Q: The target is a Streptomyces SUKH-4 immunity protein: MTTTDTESLLGRLLGIPEAEEFLAWPGDFEPSRAGHGAEIRLPSGAPLQAIAGDGGGGTYYQVGAGTGAGRPVLYAGFEGEGGLIAESLPEALELLIGLPYWQDCLPGRGFPLVGLEAEYRSTFPDLDDRRDRVAGLLGLGRPPAPDLVRRLHASVGRSAPDYLPLGPDGSGYAPLG

The starting design is a 74-residue minibinder: GPTRREYRKLSPLEKFLVIRQLFLNSLEIVSDQLEAKVEASGGDGELLAAAEEDFRQQINIETGKFRRRAARIK

Structure prediction before any mutation:
């Protein structure tokens, strides 16, 4: 249903050990780290709900008023880059399942998708089985990797200026990529 | 640790030292996880082999992340 709340979807994830484990590693998406990032705001004043963090000090947020999982997802990174990565939390989770290395797929990074995938497959022989099970358990799709990259780039590309985070002092983040 | 906005203003050498420290921190976490799995194994050879494999997997991925991050320093 299109009316799922963020809390409900995250609660479902946390209640399914295989999903929680995969998103923590290799996904690097942990709800327990939501408070570990720097404080940020948006130029518009739109609310941000921290929902997870990664091991490198980055934080994922849902953007906008309300509690719905259909709100866009924003990432603010340790290196001072930020912007939208998905148009909903379900889309962000599909991204993390299909492209746990999504940061290396950002515009201008120059790392071929085939090489990144080969690295992960050689490291995790059961990768596709785990992806399929986790997506199924969370009620998510498995879009092909090129489609995930296109969706990521579209969200990133529409981020400036409204969705580039600001620090507490008003200094701006650079766009992702 | 350093603020994220200040990172962008660092020199290339300073950026490398920061991401090197982030990498070392991740290795410590992975090492602690290995220790916990070894202790939980009770000496079972199959559980020990699985713990070692998980450790290798995590080190490999974290090293790749570090290398790609370092390659982008300007």
């Amino acid at each position: 249903m299109t009316t799922t709340d963020t809390e409900s979807l995250l609660g479902r994830l946390l209640g399914i050990p295989e999903a929680e484990e995969f998103l923590a590693w290799p996904g690097d998406f942990e709800p327990s780290r939501a408070g570990h990032g720097a404080e940020i705001r948006l130029p518009s004043g739109a609310p941000l709900q921290a929902i997870a963090g990664d091991g490198g000090g980055g934080t994922y947020y849902q953007v906008g008023a309300g509690t719905g999982a259909g709100r866009p997802v924003l990432y603010a990174g340790f290196e001072g880059e930020g912007g939208l990565i998905a148009e909903s939390l379900p889309e962000a989770l599909e991204l993390l399942i299909g492209l746990p290395y999504w940061q290396d797929c950002l515009p201008g990074r120059g790392f071929p998708l085939v090489g990144l995938e080969a690295e992960y497959r050689s490291t995790f022989p059961d990768l596709d089985d785990r992806r399929d099970r986790v997506a199924g358990l969370l009620g998510l799709g498995r879009p092909p990797a090129p489609d995930l990259v296109r969706r990521l780039h579209a969200s990133v590309g529409r981020s400036a200026p409204d969705y580039l985070p600001l620090g507490p002092d008003g200094s701006g983040y650079a766009p992702l990529g | 640790g350093p603020t994220r906005r200040e990172y962008r203003k660092l020199s290339p050498l300073e950026k490398f030292l920061v991401i090197r420290q982030l990498f070392l921190n991740s290795l410590e976490i992975v090492s602690d996880q290995l220790e916990a799995k070894v202790e939980a194994s009770g000496g079972d050879g199959e559980l020990l082999a699985a713990a070692e494999e998980d450790f290798r997997q995590q080190i490999n991925i974290e090293t790749g992340k570090f290398r790609r991050r370092a390659a982008r320093i300007k």

How does it sit?

A: Binder helices 1 and 2 flank target F78. Helix 3 lies against target W25, Y120 and F124 and forms salt bridges with D28, E79, D104 and E119. All structures and binding effects here are computed, not measured.

Q: Binder L22, in helix 2, rests on target F78. Does L22F bring about stronger binding?

A: Yes, much stronger binding is predicted, and this mutant becomes the parent sequence. F22 keeps F78 and adds target G56 and G57, whose exposed backbone probably suits a flat ring.

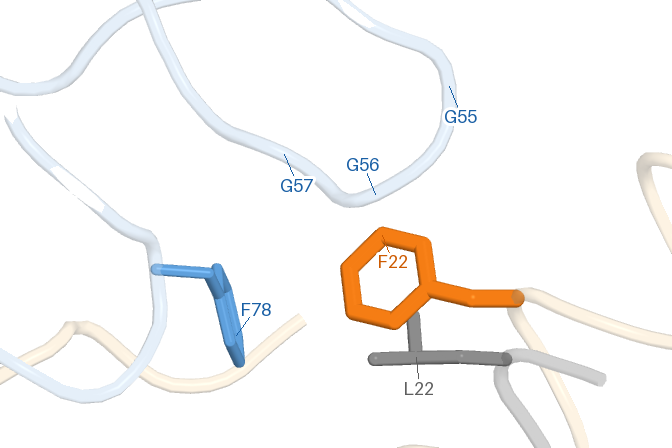
L22F beside target G55, G56, G57 and F78, with the old side chain gray, the new orange and the target blue. The close-ups each come from a single predicted structure, whose polar contacts are dashed; the description keeps to bonds found in a majority of the models.

Q: Binder R72, in helix 3, pairs with target E79 and D104, close to positive R109. What does R72W do to affinity?

A: It lowers predicted affinity sharply. Tryptophan lies against target G108, R109 and F111, which apparently cannot repay the lost salt bridges.

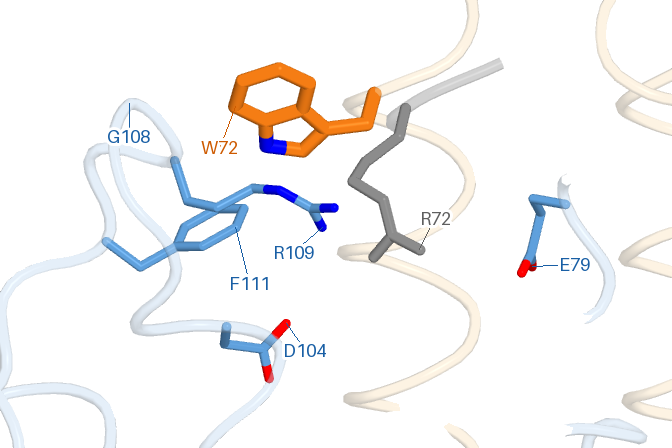
R72W among target E79, D104, R109 and F111.

Q: Binder R68 bridges target D104 and E119. With F22I/R68Y/R72Y, also changing the positions just discussed, would binding get stronger?

A: No, it is expected to weaken greatly. No reliable pose emerges, so contacts cannot explain why.

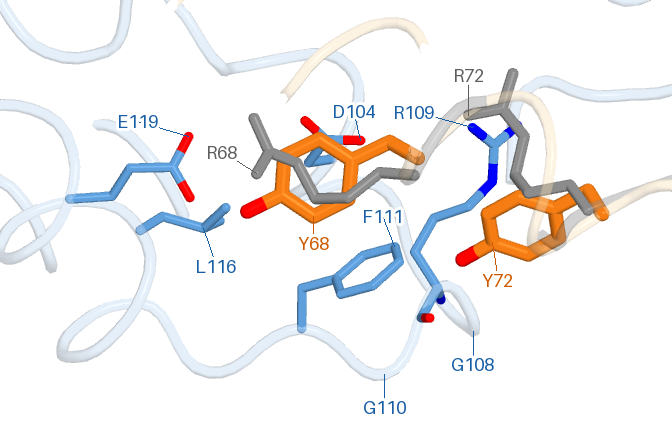
R68Y/R72Y laid onto the parent's pose, near target D104, R109, F111 and E119.

Q: Binder R69 contacts target G56 and E79. Does replacing it and its acid-bridging neighbour, in R68H/R69K, strengthen binding?

A: No, modelled binding weakens greatly. The binder shifts, with H68 meeting target W25 and Y120 while K69 retains E79. Losing R68's salt bridges may contribute.

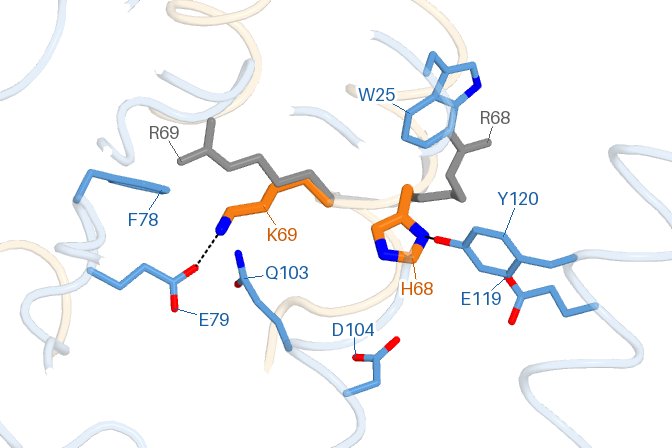
R68H/R69K near target W25, E79, D104 and Y120, with the old binder laid onto the new pose.

Q: Binder R5, in helix 1, pairs with target D169. What does R5L do to affinity?

A: Nothing meaningful, by prediction, so R5 stays. Leucine only grazes target D169 and S171, suggesting the salt bridge adds little.

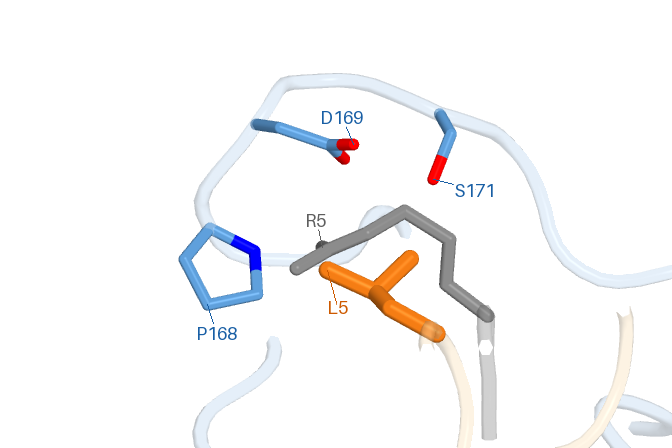
R5L near target P168, D169 and S171.

Q: Binder I61, in helix 3, touches target W25, Y120 and T123. If it changed alongside R68, in I61L/R68Y, would binding get stronger?

A: No, predicted binding is far weaker. In a shifted pose, L61 keeps only W25, while Y68 hydrogen-bonds to target D104. Reduced packing and lost charge pairing could both matter.

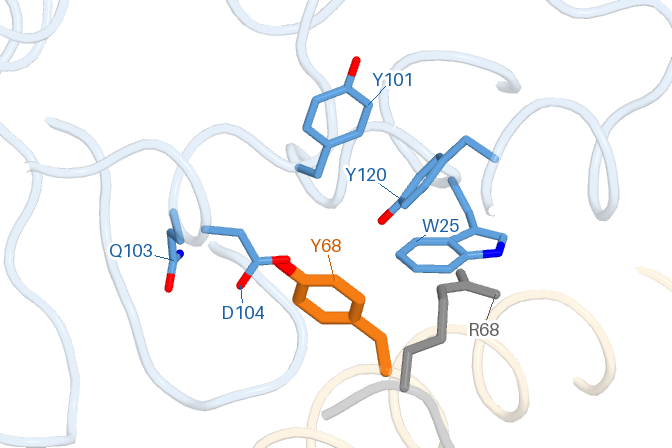
R68Y near target W25, D104 and Y120, with the old binder laid onto the new pose.

Q: Binder R4 touches target F78, G80 and Y173, S26 has no steady partner, and I61 lies against target W25. Does R4P/S26Q/I61Y strengthen binding?

A: Yes, computed binding is stronger, and all three carry forward. P4 nestles against target A38, G80 and Y173, and Q26 hydrogen-bonds to target R33. Y61 sits among target W25, Y120 and F124, hydrogen-bonding to the backbone of target P26. Aromatic packing and the new hydrogen bonds plausibly help, but no substitution is isolated.

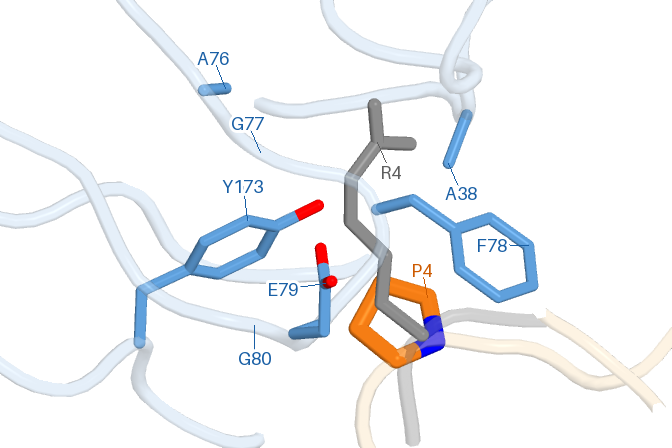
R4P beside target A38, F78, G80 and Y173.

Q: Binder R5 still pairs with target D169, and Q58 leans on target W25. What does R5L/Q58K do to affinity?

A: It raises predicted affinity, giving a new parent sequence. L5 now rests against target S171 and Y173, while K58 stays on W25. Leucine may fit better beside P4, or lysine may suit this acidic target; their shares are unresolved.

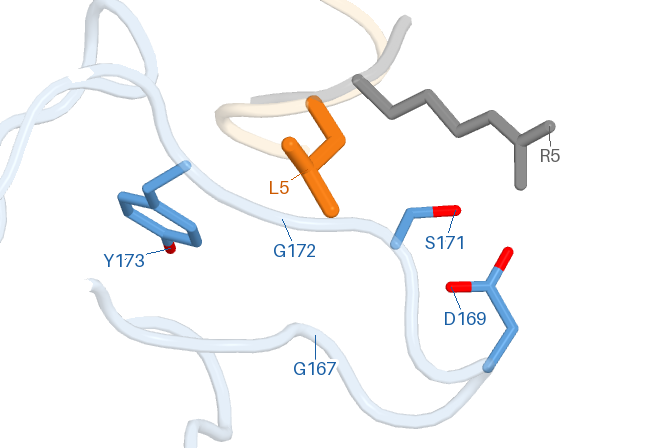
R5L near target D169, S171 and Y173.

Q: Binder P4 contacts target A38, F78 and Y173, while K58 touches target W25 and E62 skims it. Would P4D/K58S/E62N bind more strongly?

A: No, it is predicted to bind more weakly. D4 keeps only F78, S58 still meets W25, and N62 has no lasting partner. Aspartate may suit proline's largely nonpolar niche poorly, though the other substitutions could contribute.

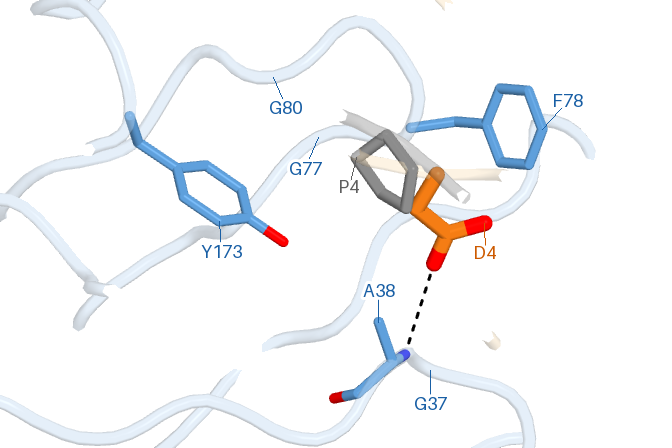
P4D beside target A38, F78 and Y173.

Q: Binder Q26, in helix 2, hydrogen-bonds to target R33. Does Q26E bring stronger binding?

A: No, modelled binding roughly matches the parent sequence, which stays. A salt bridge to R33 forms, perhaps offset by the cost of stripping water from the charges.

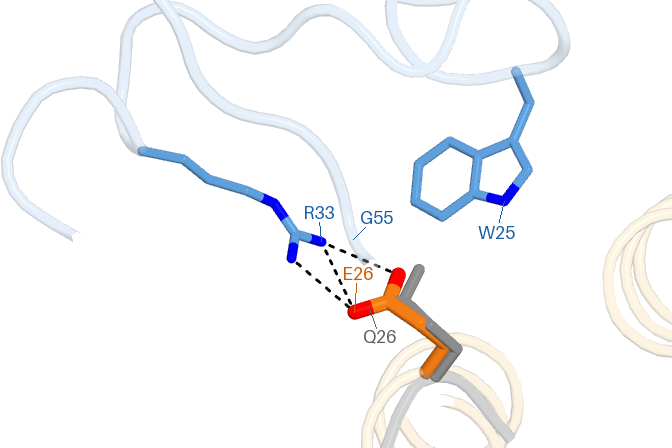
Q26E near target W25, R33 and G55.

Q: Binder R8, in helix 1, hydrogen-bonds to the backbone of target E79 and lies on G80, while binder K58 meets target W25. What does R8S/K58V do to affinity?

A: It lowers predicted affinity. S8 hardly reaches E79, and V58 stays against W25. Serine is probably too short for the backbone hydrogen bond, and giving up two positive charges near an acidic target may also cost something.

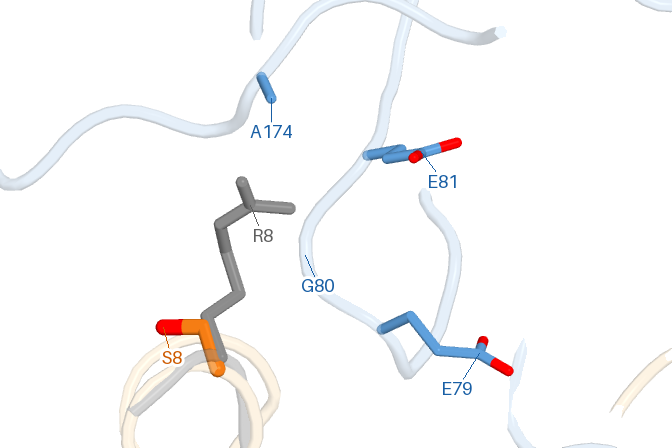
R8S near target E79, G80 and E81.

Q: Binder L17 has no steady contact, while Q33 and N60 brush target W25 and T123 respectively. If the binder carried L17E/Q33M/N60T, would binding get stronger?

A: No, it is expected to stay about the same, and none is kept. M33 and T60 settle more firmly against those partners, seemingly to little net effect, and E17 stays clear of the target.

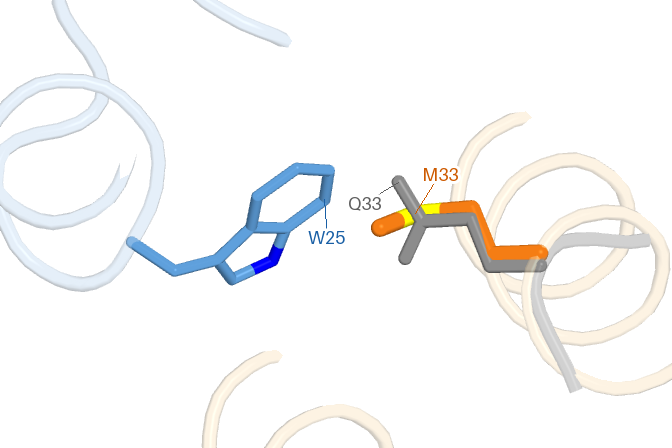
Q33M beside target W25.

Q: Binder R67, in helix 3, forms a salt bridge with target E119. Does R67Q strengthen binding?

A: No, computed binding is level with the parent sequence, so R67 remains. Glutamine makes no lasting contact. The bridge may be dispensable because binder R68 also pairs with E119.

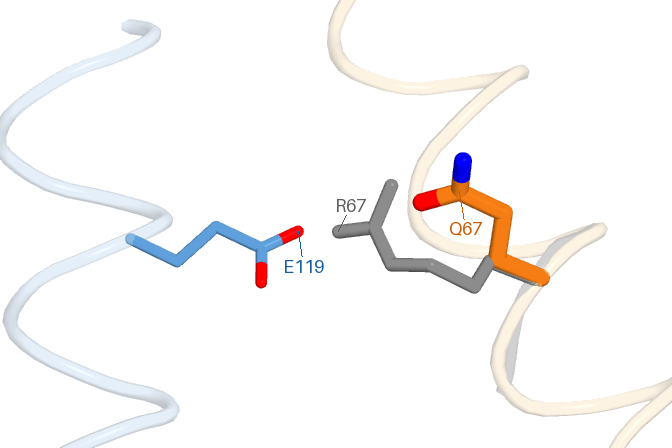
R67Q near target E119.

Q: Binder P2, in the loop before helix 1, rests on target F78. What does P2A do to affinity?

A: Predicted affinity holds steady, and P2 stays. Alanine only skims F78, suggesting that this peripheral contact contributes little.

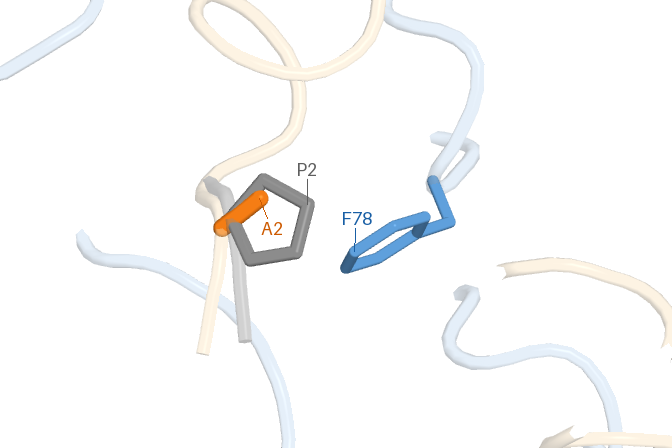
P2A beside target F78.

Q: Binder Y7 lies against target F78 and E79, and binder I29, in helix 2, grazes target W25 and R33. Would Y7F/I29V bind more strongly?

A: No, modelled binding is about the same, and neither carries forward. F7 keeps both partners, so the hydroxyl seems unnecessary. V29 settles on W25 and binder K58 gains a salt bridge to target E21, without evident net benefit.

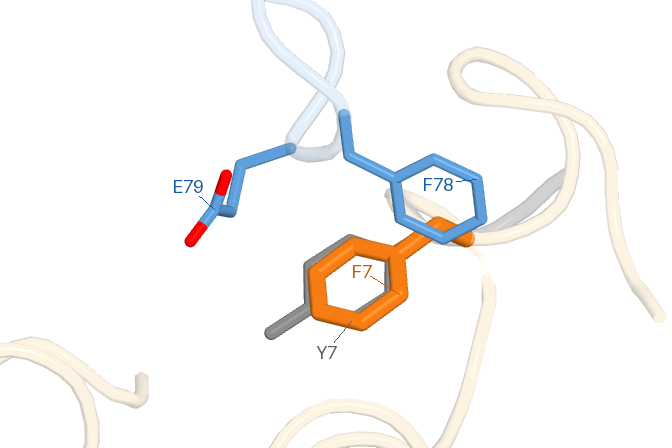
Y7F beside target F78 and E79.

Q: Along binder helix 3, K65 pairs with target D28, R68 with target D104 and E119, and R69 with target E79. Does K65I/R68V/R69Y bring stronger binding?

A: No, predicted binding weakens greatly. I65 meets target W25 and G55, V68 has no steady partner, and Y69 lies on target G56, F78 and E79. The pose shifts, and binder F22 loses target G57 and F78. The lost salt bridges probably help hold the whole binder in place.

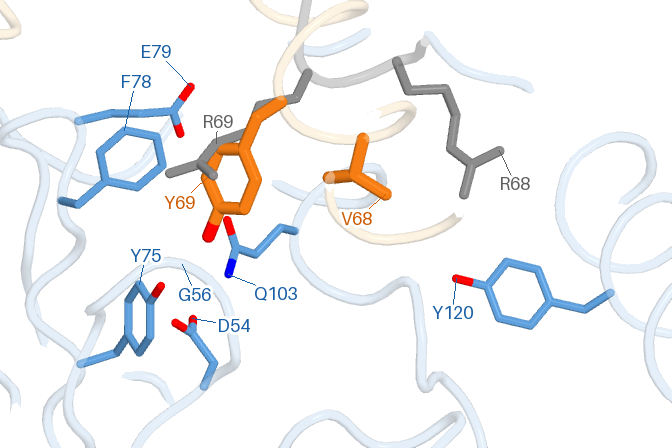
R68V/R69Y near target G56, F78, E79 and Y120, with the old binder laid onto the new pose.

Q: Which design comes out best overall?

A: The one carrying R4P/R5L/L22F/S26Q/Q58K/I61Y, which has a confidently modelled interface and is predicted to bind far more strongly than the start. Its sequence is: GPTPLEYRKLSPLEKFLVIRQFFLNQLEIVSDQLEAKVEASGGDGELLAAAEEDFRQKINYETGKFRRRAARIK

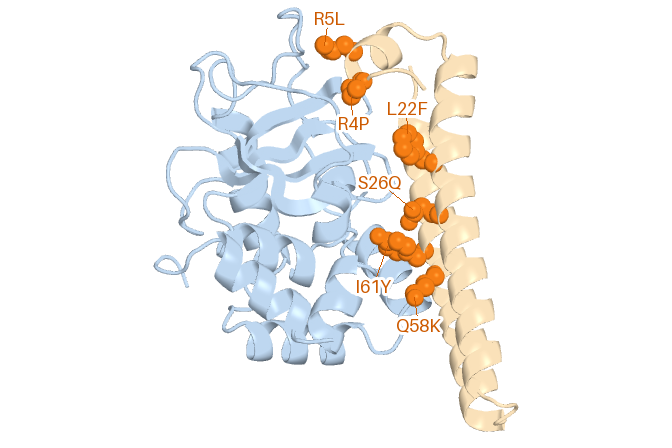
The whole final complex, with the target pale blue, the binder pale orange and the side chains that differ from the start as orange spheres.

Q: What does this target want from a binder?

A: The predictions favor aromatic packing combined with positive charges along helix 3. The clearest gain is phenylalanine at binder position 22, against target G56, G57 and F78. Tyrosine at 61 among target W25, Y120 and F124, glutamine at 26 facing target R33, and proline at 4 are favored as a group, and leucine at 5 and lysine at 58 as a pair.

They also favor keeping binder R72 for target E79 and D104, and probably R68 for D104 and E119. Every mutant lacking R68 fares far worse, though each has other substitutions too. Binder R8, K65 and R69 seem worth keeping, with the same caveat, while positions 2, 7, 17, 29, 33, 60 and 67 tolerate the changes tried. Above all, the predictions argue against trading helix 3's cluster of salt bridges for aromatic or nonpolar side chains, even where those find new contacts.